# Substitutions in a minibinder against a Boletales GCR1-like domain

The starting design is a 65-residue helical minibinder that lays its second helix across the target, with further contacts from the end of its first helix and the connecting loop. The target is a transcription activator GCR1-like domain-containing protein from Boletales, possibly a single domain of it.

Target sequence: MPATSTSVPSVSCPTNFALPSFSADQPLALDASPSDPRPEKWAALLTKYGRDKLDAHEWEWKSGDWLPRYRYQPVDAITDIWTEYVDGLNGHLSTRELKDRWGAKWRRNEGGLKTEAARRSKVVSLVEQLSARPNWNVSLALRFLVEKYENTPAFVGKVRAFCDYLQKNGGAGFQAVIAAASHYPS

Starting design: METFTDAEMDELMRRGLEIHDRGATPANTRAFKLVNRGRRARIAGRTDEAHAAMRELRRILEAQQ

Predicted starting complex, target first:
């Protein structure tokens, strides 16, 4: 029986409300309805990721879960794309974590987000495949890509052009990079 | 604003590549990006950008000690 719904008037779960940034702790006096899962699920997110990570995102309650909004961060290097995937940029959750926790749901703003996700995922896949080669690792993969592609006249200052190169013509560029790696000293 | 000689930048860049080759931690990956940014800026004659990259690279290298 949700006879009283406001036990801590200054703190509420995000929905269309701004999340208060004043407390990292779940209020002890928070008296959410026993049937309302939103406060407990928000507390779990806060415990897992911390306030700073959550504050970097806008959040929506939808279909029984808190969904983060993500906007792809500005990047000017292949290393930025990799860092966004594994660690996160500018205080955000990594796109690997977004995918692992929310699957495709975090890409809800689909006009630009799906297109950019596809573009950047080619760079991520390329680094992963190069790193999986015998005697390679992520450091060598990133060095190879920067030295043999990013720093060339075709791609210098144009990381987006490199992403497009990997994606176009049925992935011919992607396969060409993989093939070229066989000749790079490791 | 702190400035660097070419020799000082070369040494910072050498150290940045060295830590990146040990592993692609977040800090080491950023160091590698800053080496590359500094090299490109110096070649292009963008001295302020090169020195800014070197100041940040040195900050990362000092944090690793």
């Amino acid at each position: 029986m949700p006879a009283t719904s406001t036990s801590v008037p200054s703190v509420s779960c995000p929905t269309n409300f701004a999340l208060p940034s004043f407390s990292a702790d779940q209020p002890l006096a928070l008296d959410a309805s026993p049937s309302d899962p939103r406060p407990e699920k928000w507390a779990a997110l806060l415990t897992k990721y911390g306030r700073d990570k959550l504050d970097a995102h806008e959040w929506e309650w939808k279909s029984g879960d808190w969904l983060p909004r993500y906007r792809y961060q500005p990047v000017d290097a292949i290393t930025d794309i990799w860092t966004e995937y594994v660690d996160g940029l500018n205080g955000h959750l990594s796109t690997r974590e977004l995918k692992d926790r929310w699957g495709a749901k975090w890409r809800r703003n689909e006009g630009g987000l799906k297109t950019e996700a596809a573009r950047r995922s080619k760079v991520v896949s390329l680094v992963e495949q190069l790193s999986a080669r015998p005697n390679w690792n992520v450091s060598l993969a990133l060095r190879f890509l920067v030295e043999k592609y990013e720093n060339t006249p075709a791609f210098v200052g144009k990381v987006r052009a490199f992403c497009d190169y990997l994606q176009k013509n049925g992935g011919a560029g992607f396969q060409a990079v993989i093939a070229a790696a066989s000749h790079y000293p490791s | 604003m702190e400035t660097f000689t070419d020799a000082e930048m070369d040494e910072l860049m050498r150290r940045g590549l060295e830590i990146h080759d040990r592993g692609a931690t977040p800090a080491n990956t950023r160091a590698f990006k800053l080496v590359n940014r500094g090299r490109r800026a110096r070649i292009a004659g963008r001295t302020d950008e090169a020195h800014a990259a070197m100041r940040e690279l040195r900050r990362i290298l000092e944090a690793q000690q």

Binder Phe32 sits against target Thr79, Leu142, Arg143 and Val146. Nearby, binder Lys33 and Arg37 face an acidic patch formed by target Asp76 and Asp80, while binder His20, Asp21 and Ala24 meet the target helix bearing Ser139 and Arg143. All structures and binding outcomes here come from computation, not from measurement.

## Arg40 to Asn

Binder Arg40, in the second helix, forms a salt bridge with target Glu150 and touches Val156. With Asn in its place, predicted affinity decreases sharply, and the binder cannot be placed reliably. The short, neutral amide probably cannot replace the charge pair.

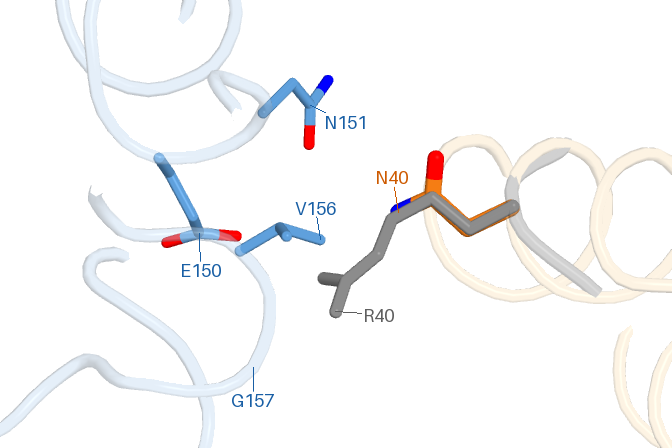
Arg40 to Asn near target Glu150 and Val156, with the old side chain gray, the new one orange and target residues blue. In every panel, a dashed line is a polar contact in that particular model; the discussion ignores those that don't recur across predictions.

## Lys33 to Asp

Binder Lys33, in the second helix, makes salt bridges with target Asp76 and Asp80 and rests against Ala77. Substituting Asp is expected to hurt badly. No dependable pose emerges, plausibly because the acidic patch repels the new carboxylate.

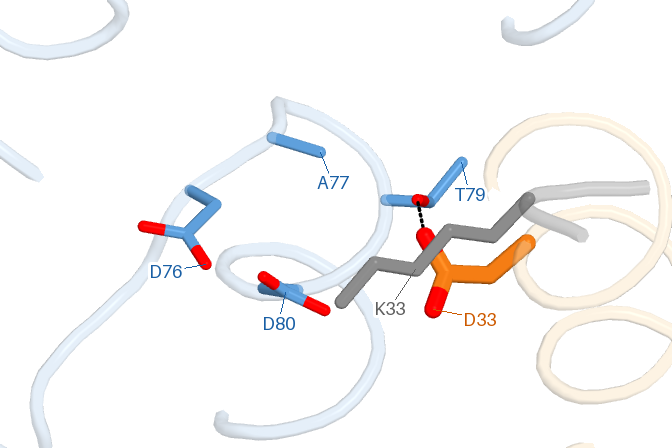
Lys33 to Asp beside target Asp76, Ala77 and Asp80.

## Lys33 to Arg

Arg keeps the positive charge that binder Lys33 offers target Asp76 and Asp80. The modelled interaction gets much weaker, and the binding geometry is uncertain. Charge alone appears insufficient, and the broader guanidinium group may fit poorly.

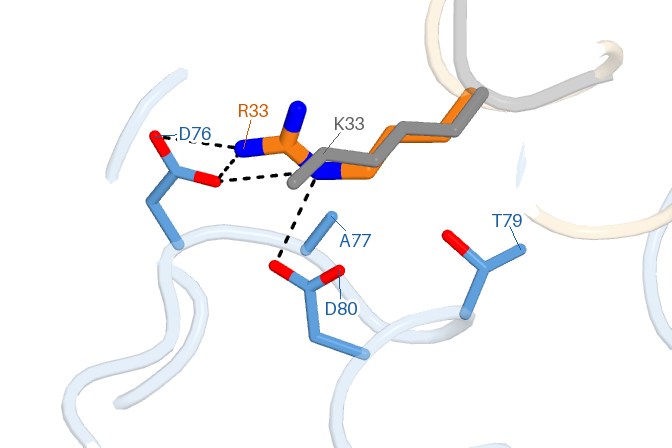
Lys33 to Arg beside target Asp76, Ala77 and Asp80.

## Lys33 to His

This variant puts an imidazole where binder Lys33 meets the same target aspartates. Predicted affinity falls steeply, leaving no trustworthy pose. His is shorter and mostly uncharged, so it is unlikely to sustain the salt bridges.

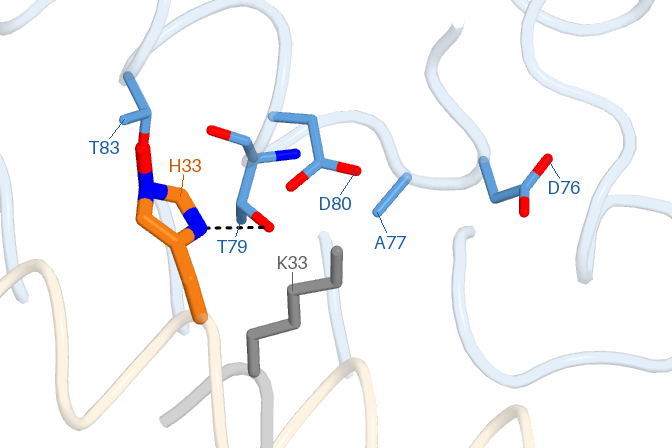
Lys33 to His with target Asp76, Asp80 and Thr83.

## His20 to Asn

Binder His20, in the first helix, hydrogen bonds with target Ser139 and lies against Leu142. Changing it to Asn greatly weakens the modelled interaction. The binder's placement is unresolved, but a small amide may lack the packing surface of a ring.

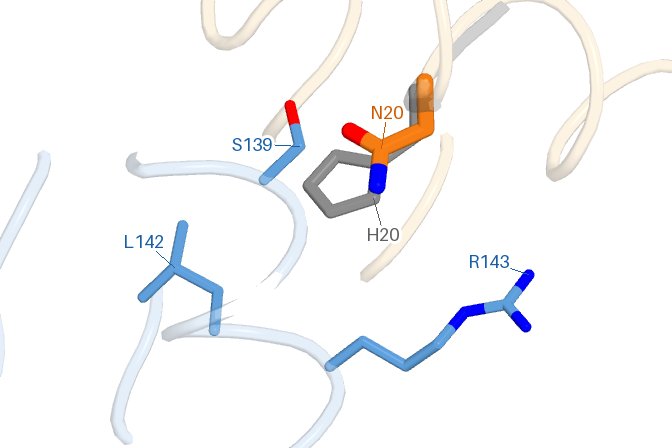
His20 to Asn near target Ser139, Leu142 and Arg143.

## Thr29 to His

Binder Thr29, early in the second helix, rests on target Thr79. His at this position is expected to hurt considerably. The variant has no convincing pose, perhaps because the ring crowds a closely fitted spot.

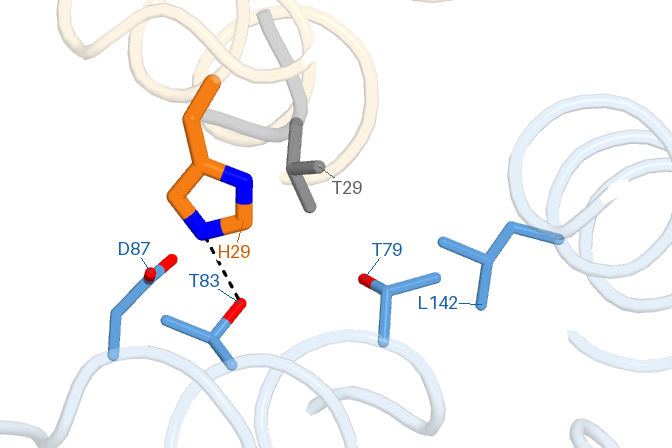
Thr29 to His near target Thr79, Thr83 and Leu142.

## Asp21 to Glu

Binder Asp21, in the first helix, forms a salt bridge with target Arg143, and Glu lengthens it by a methylene. A large decrease in predicted affinity follows. No reliable pose is available to explain why so conservative a substitution costs so much.

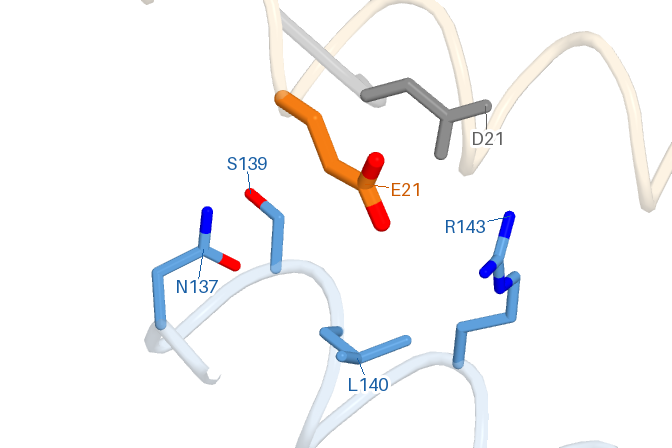
Asp21 to Glu near target Asn137, Ser139 and Arg143.

## Ala24 to Thr

In the binder's loop, Ala24 touches target Val138 and hydrogen bonds to Ser139 through its backbone. With Thr, the modelled interaction gets weaker. Thr24 contacts both residues but loses the hydrogen bond, suggesting that its branched side chain displaces the loop.

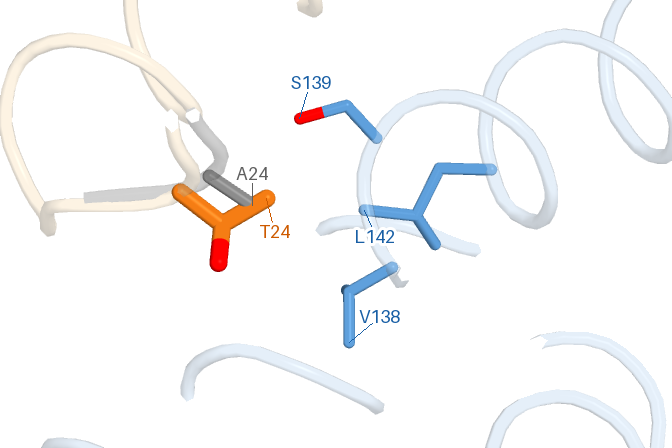
Ala24 to Thr beside target Val138, Ser139 and Leu142.

## Lys33 to Tyr

An aromatic ring replaces binder Lys33, the salt-bridge partner of target Asp76 and Asp80. Predicted affinity decreases greatly. Tyr33 lies against target Ala77, Thr79 and Asp80, but this packing apparently cannot make up for the lost charge pairs.

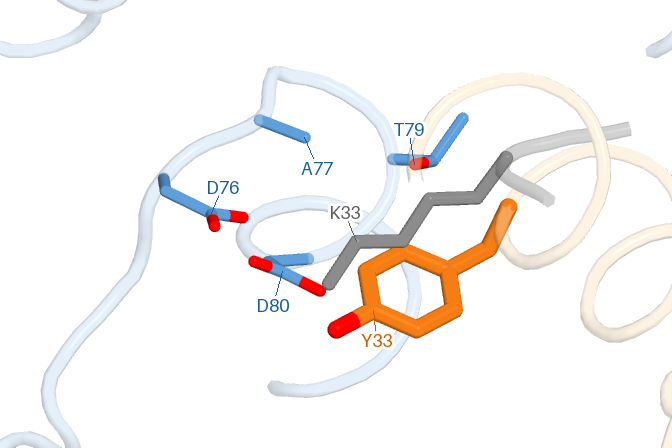
Lys33 to Tyr with target Asp76, Ala77, Thr79 and Asp80.

## Gly23 to Ser

Binder Gly23, in the loop, only grazes target Ser139. Replacing it with Ser is expected to help, and this variant succeeds the starting design as the best design so far. Ser23 is just as marginal a contact, while binder His20 loses its packing with target Leu142 and its hydrogen bond to the Ser139 backbone. These contacts do not explain the gain, although Ser may make the loop less flexible.

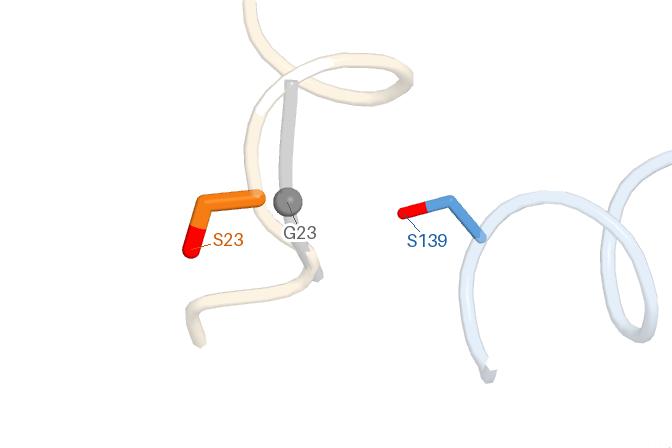
Gly23 to Ser near target Ser139.

## His20 to Phe

With Ser23 in place, binder His20 touches target Ser139 and hydrogen bonds to it through the binder backbone. On substitution with Phe, predicted affinity increases. Phe20 keeps those contacts and adds packing against target Leu142 and Arg143. A nonpolar ring probably suits the leucine and the aliphatic stem of the arginine. The best design so far now carries Phe20 and Ser23.

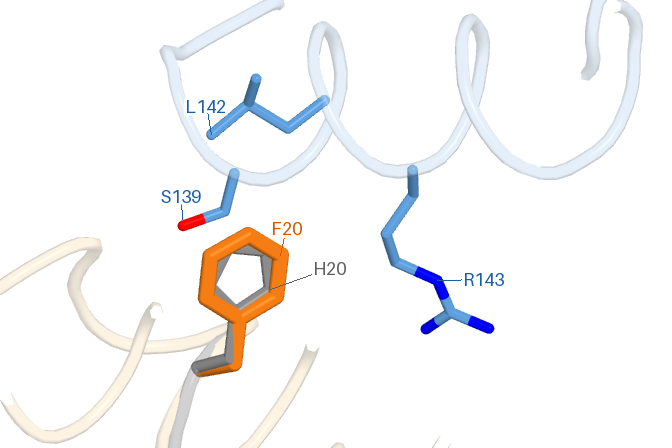
His20 to Phe beside target Ser139, Leu142 and Arg143.

## Leu17 to Asn

Binder Leu17, in the first helix, makes only glancing contact with target Arg143. Asn leaves predicted affinity essentially unchanged and is not carried forward. It gains a hydrogen bond to Arg143, a benefit perhaps offset by desolvation or by its lower helix propensity.

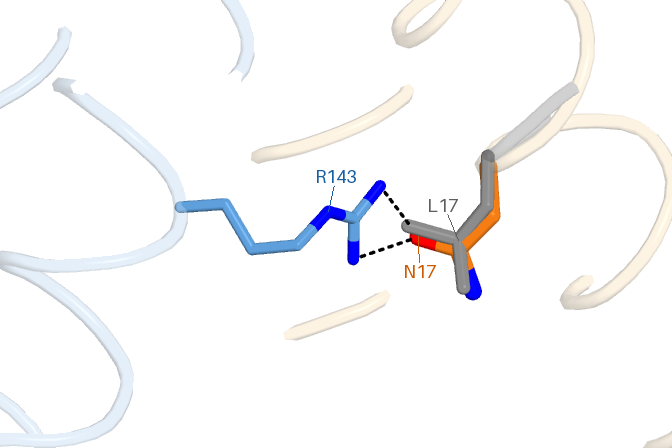
Leu17 to Asn near target Arg143.

## Phe32 to Thr

Binder Phe32, in the second helix, nestles among target Thr79, Leu142, Arg143 and Val146. The modelled interaction becomes far weaker with Thr. The binder adopts another pose, in which Thr32 touches target Pro74. The large ring likely anchors the original arrangement by covering a surface that Thr cannot span.

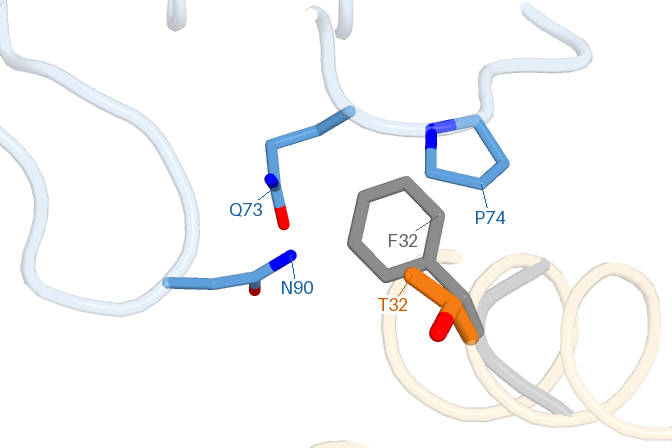
Phe32 to Thr with target Gln73, Pro74 and Asn90.

## Leu17 to Ala

Ala trims binder Leu17, which skims target Arg143, to a methyl group. This is expected to hurt. Ala17 has no persistent target contact. Since Asn is tolerated, reach toward Arg143 may matter more here than hydrophobicity.

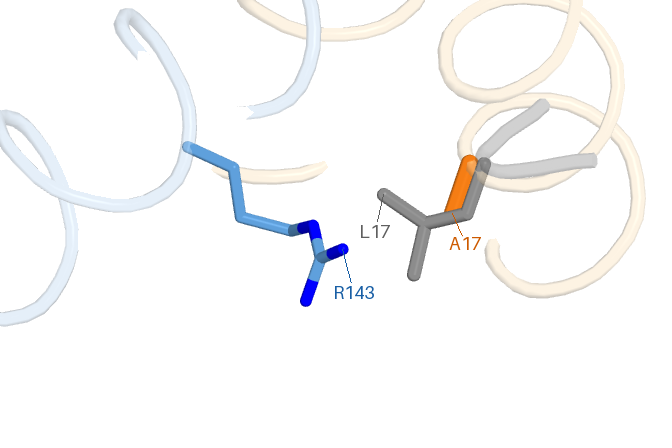
Leu17 to Ala near target Arg143.

## Asp21 to Glu

In the design carrying Phe20 and Ser23, binder Asp21 both leans on target Arg143 and pairs with its charge. With Glu, predicted affinity holds about steady, and Asp is retained. Glu21 keeps the salt bridge without the packing. Elsewhere, binder Arg40 gains contact with target Asn151, and binder Ala24 loses its hydrogen bond to target Ser139. The contrast with the starting design suggests that Phe20, Ser23 or both make the extra length easier to accommodate.

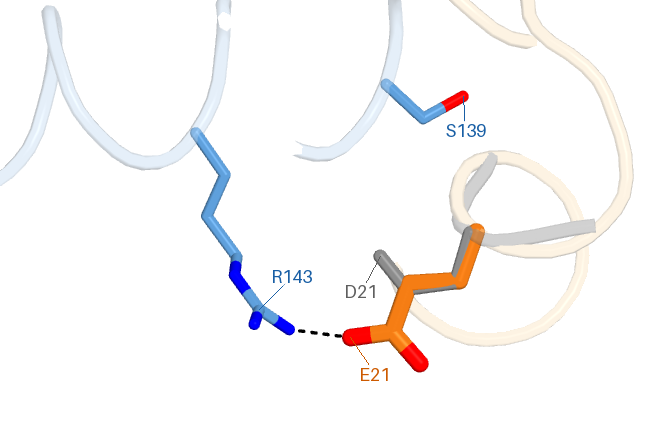
Asp21 to Glu beside target Ser139 and Arg143.

## Lys33 to Arg

In the same background, binder Lys33 still bridges target Asp76 and Asp80 and touches Ala77. Arg makes the modelled interaction weaker than that of the best design so far. Arg33 preserves the salt bridges but loses the Ala77 contact. Lys thus seems to combine charge and fit better than any alternative tried.

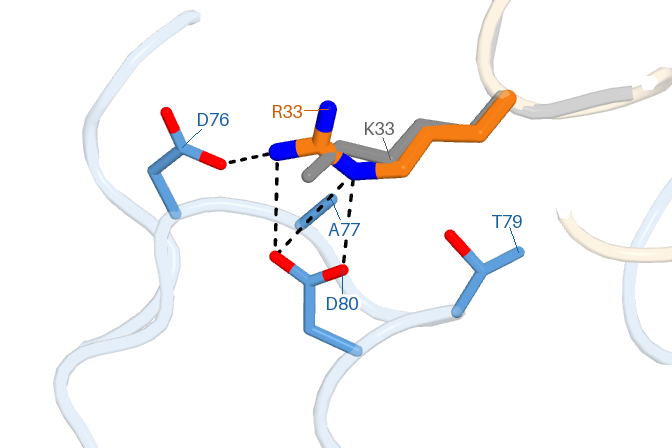
Lys33 to Arg with target Asp76, Ala77 and Asp80.

## The final design and the target's preferences

The best design overall carries Gly23 to Ser and His20 to Phe. Its predicted affinity is far above that of the starting design, and its interface is modelled with confidence.

Final design: METFTDAEMDELMRRGLEIFDRSATPANTRAFKLVNRGRRARIAGRTDEAHAAMRELRRILEAQQ

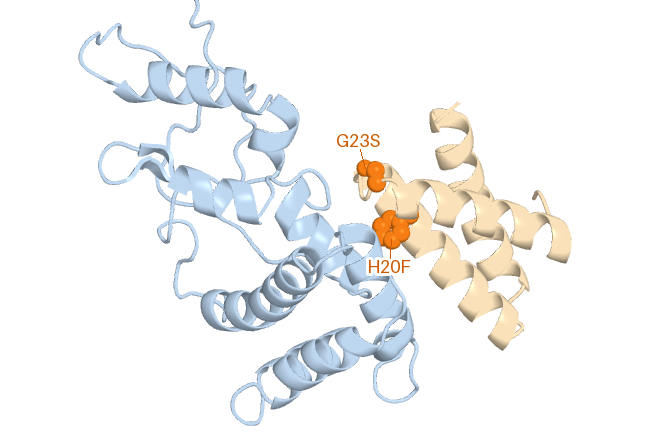
The final complex, with the target pale blue, the binder pale orange and the substituted side chains, Phe20 and Ser23, as orange spheres.

The predictions favor aromatic rings at binder positions 20 and 32, covering the target surface around Leu142 and Arg143. They also favor complementary charges around this core: Lys at binder position 33 for target Asp76 and Asp80, and an acid at position 21 for target Arg143, with Asp the safer choice. Binder Arg40 matters in the starting design, although its salt bridge is absent from the final model.

Compact residues appear to suit binder positions 24 and 29, Ser is preferred to Gly at 23, and position 17 accepts Leu or Asn. Binder Pro26, Asn36 and Arg37 contact target Asp87, Asn151 and Asp76, respectively, but their importance is untested. The predictions argue against replacing binder Lys33, even with Arg, against shrinking position 17 to Ala or shortening positions 20, 32 and 40, and against adding bulk at 24 or 29.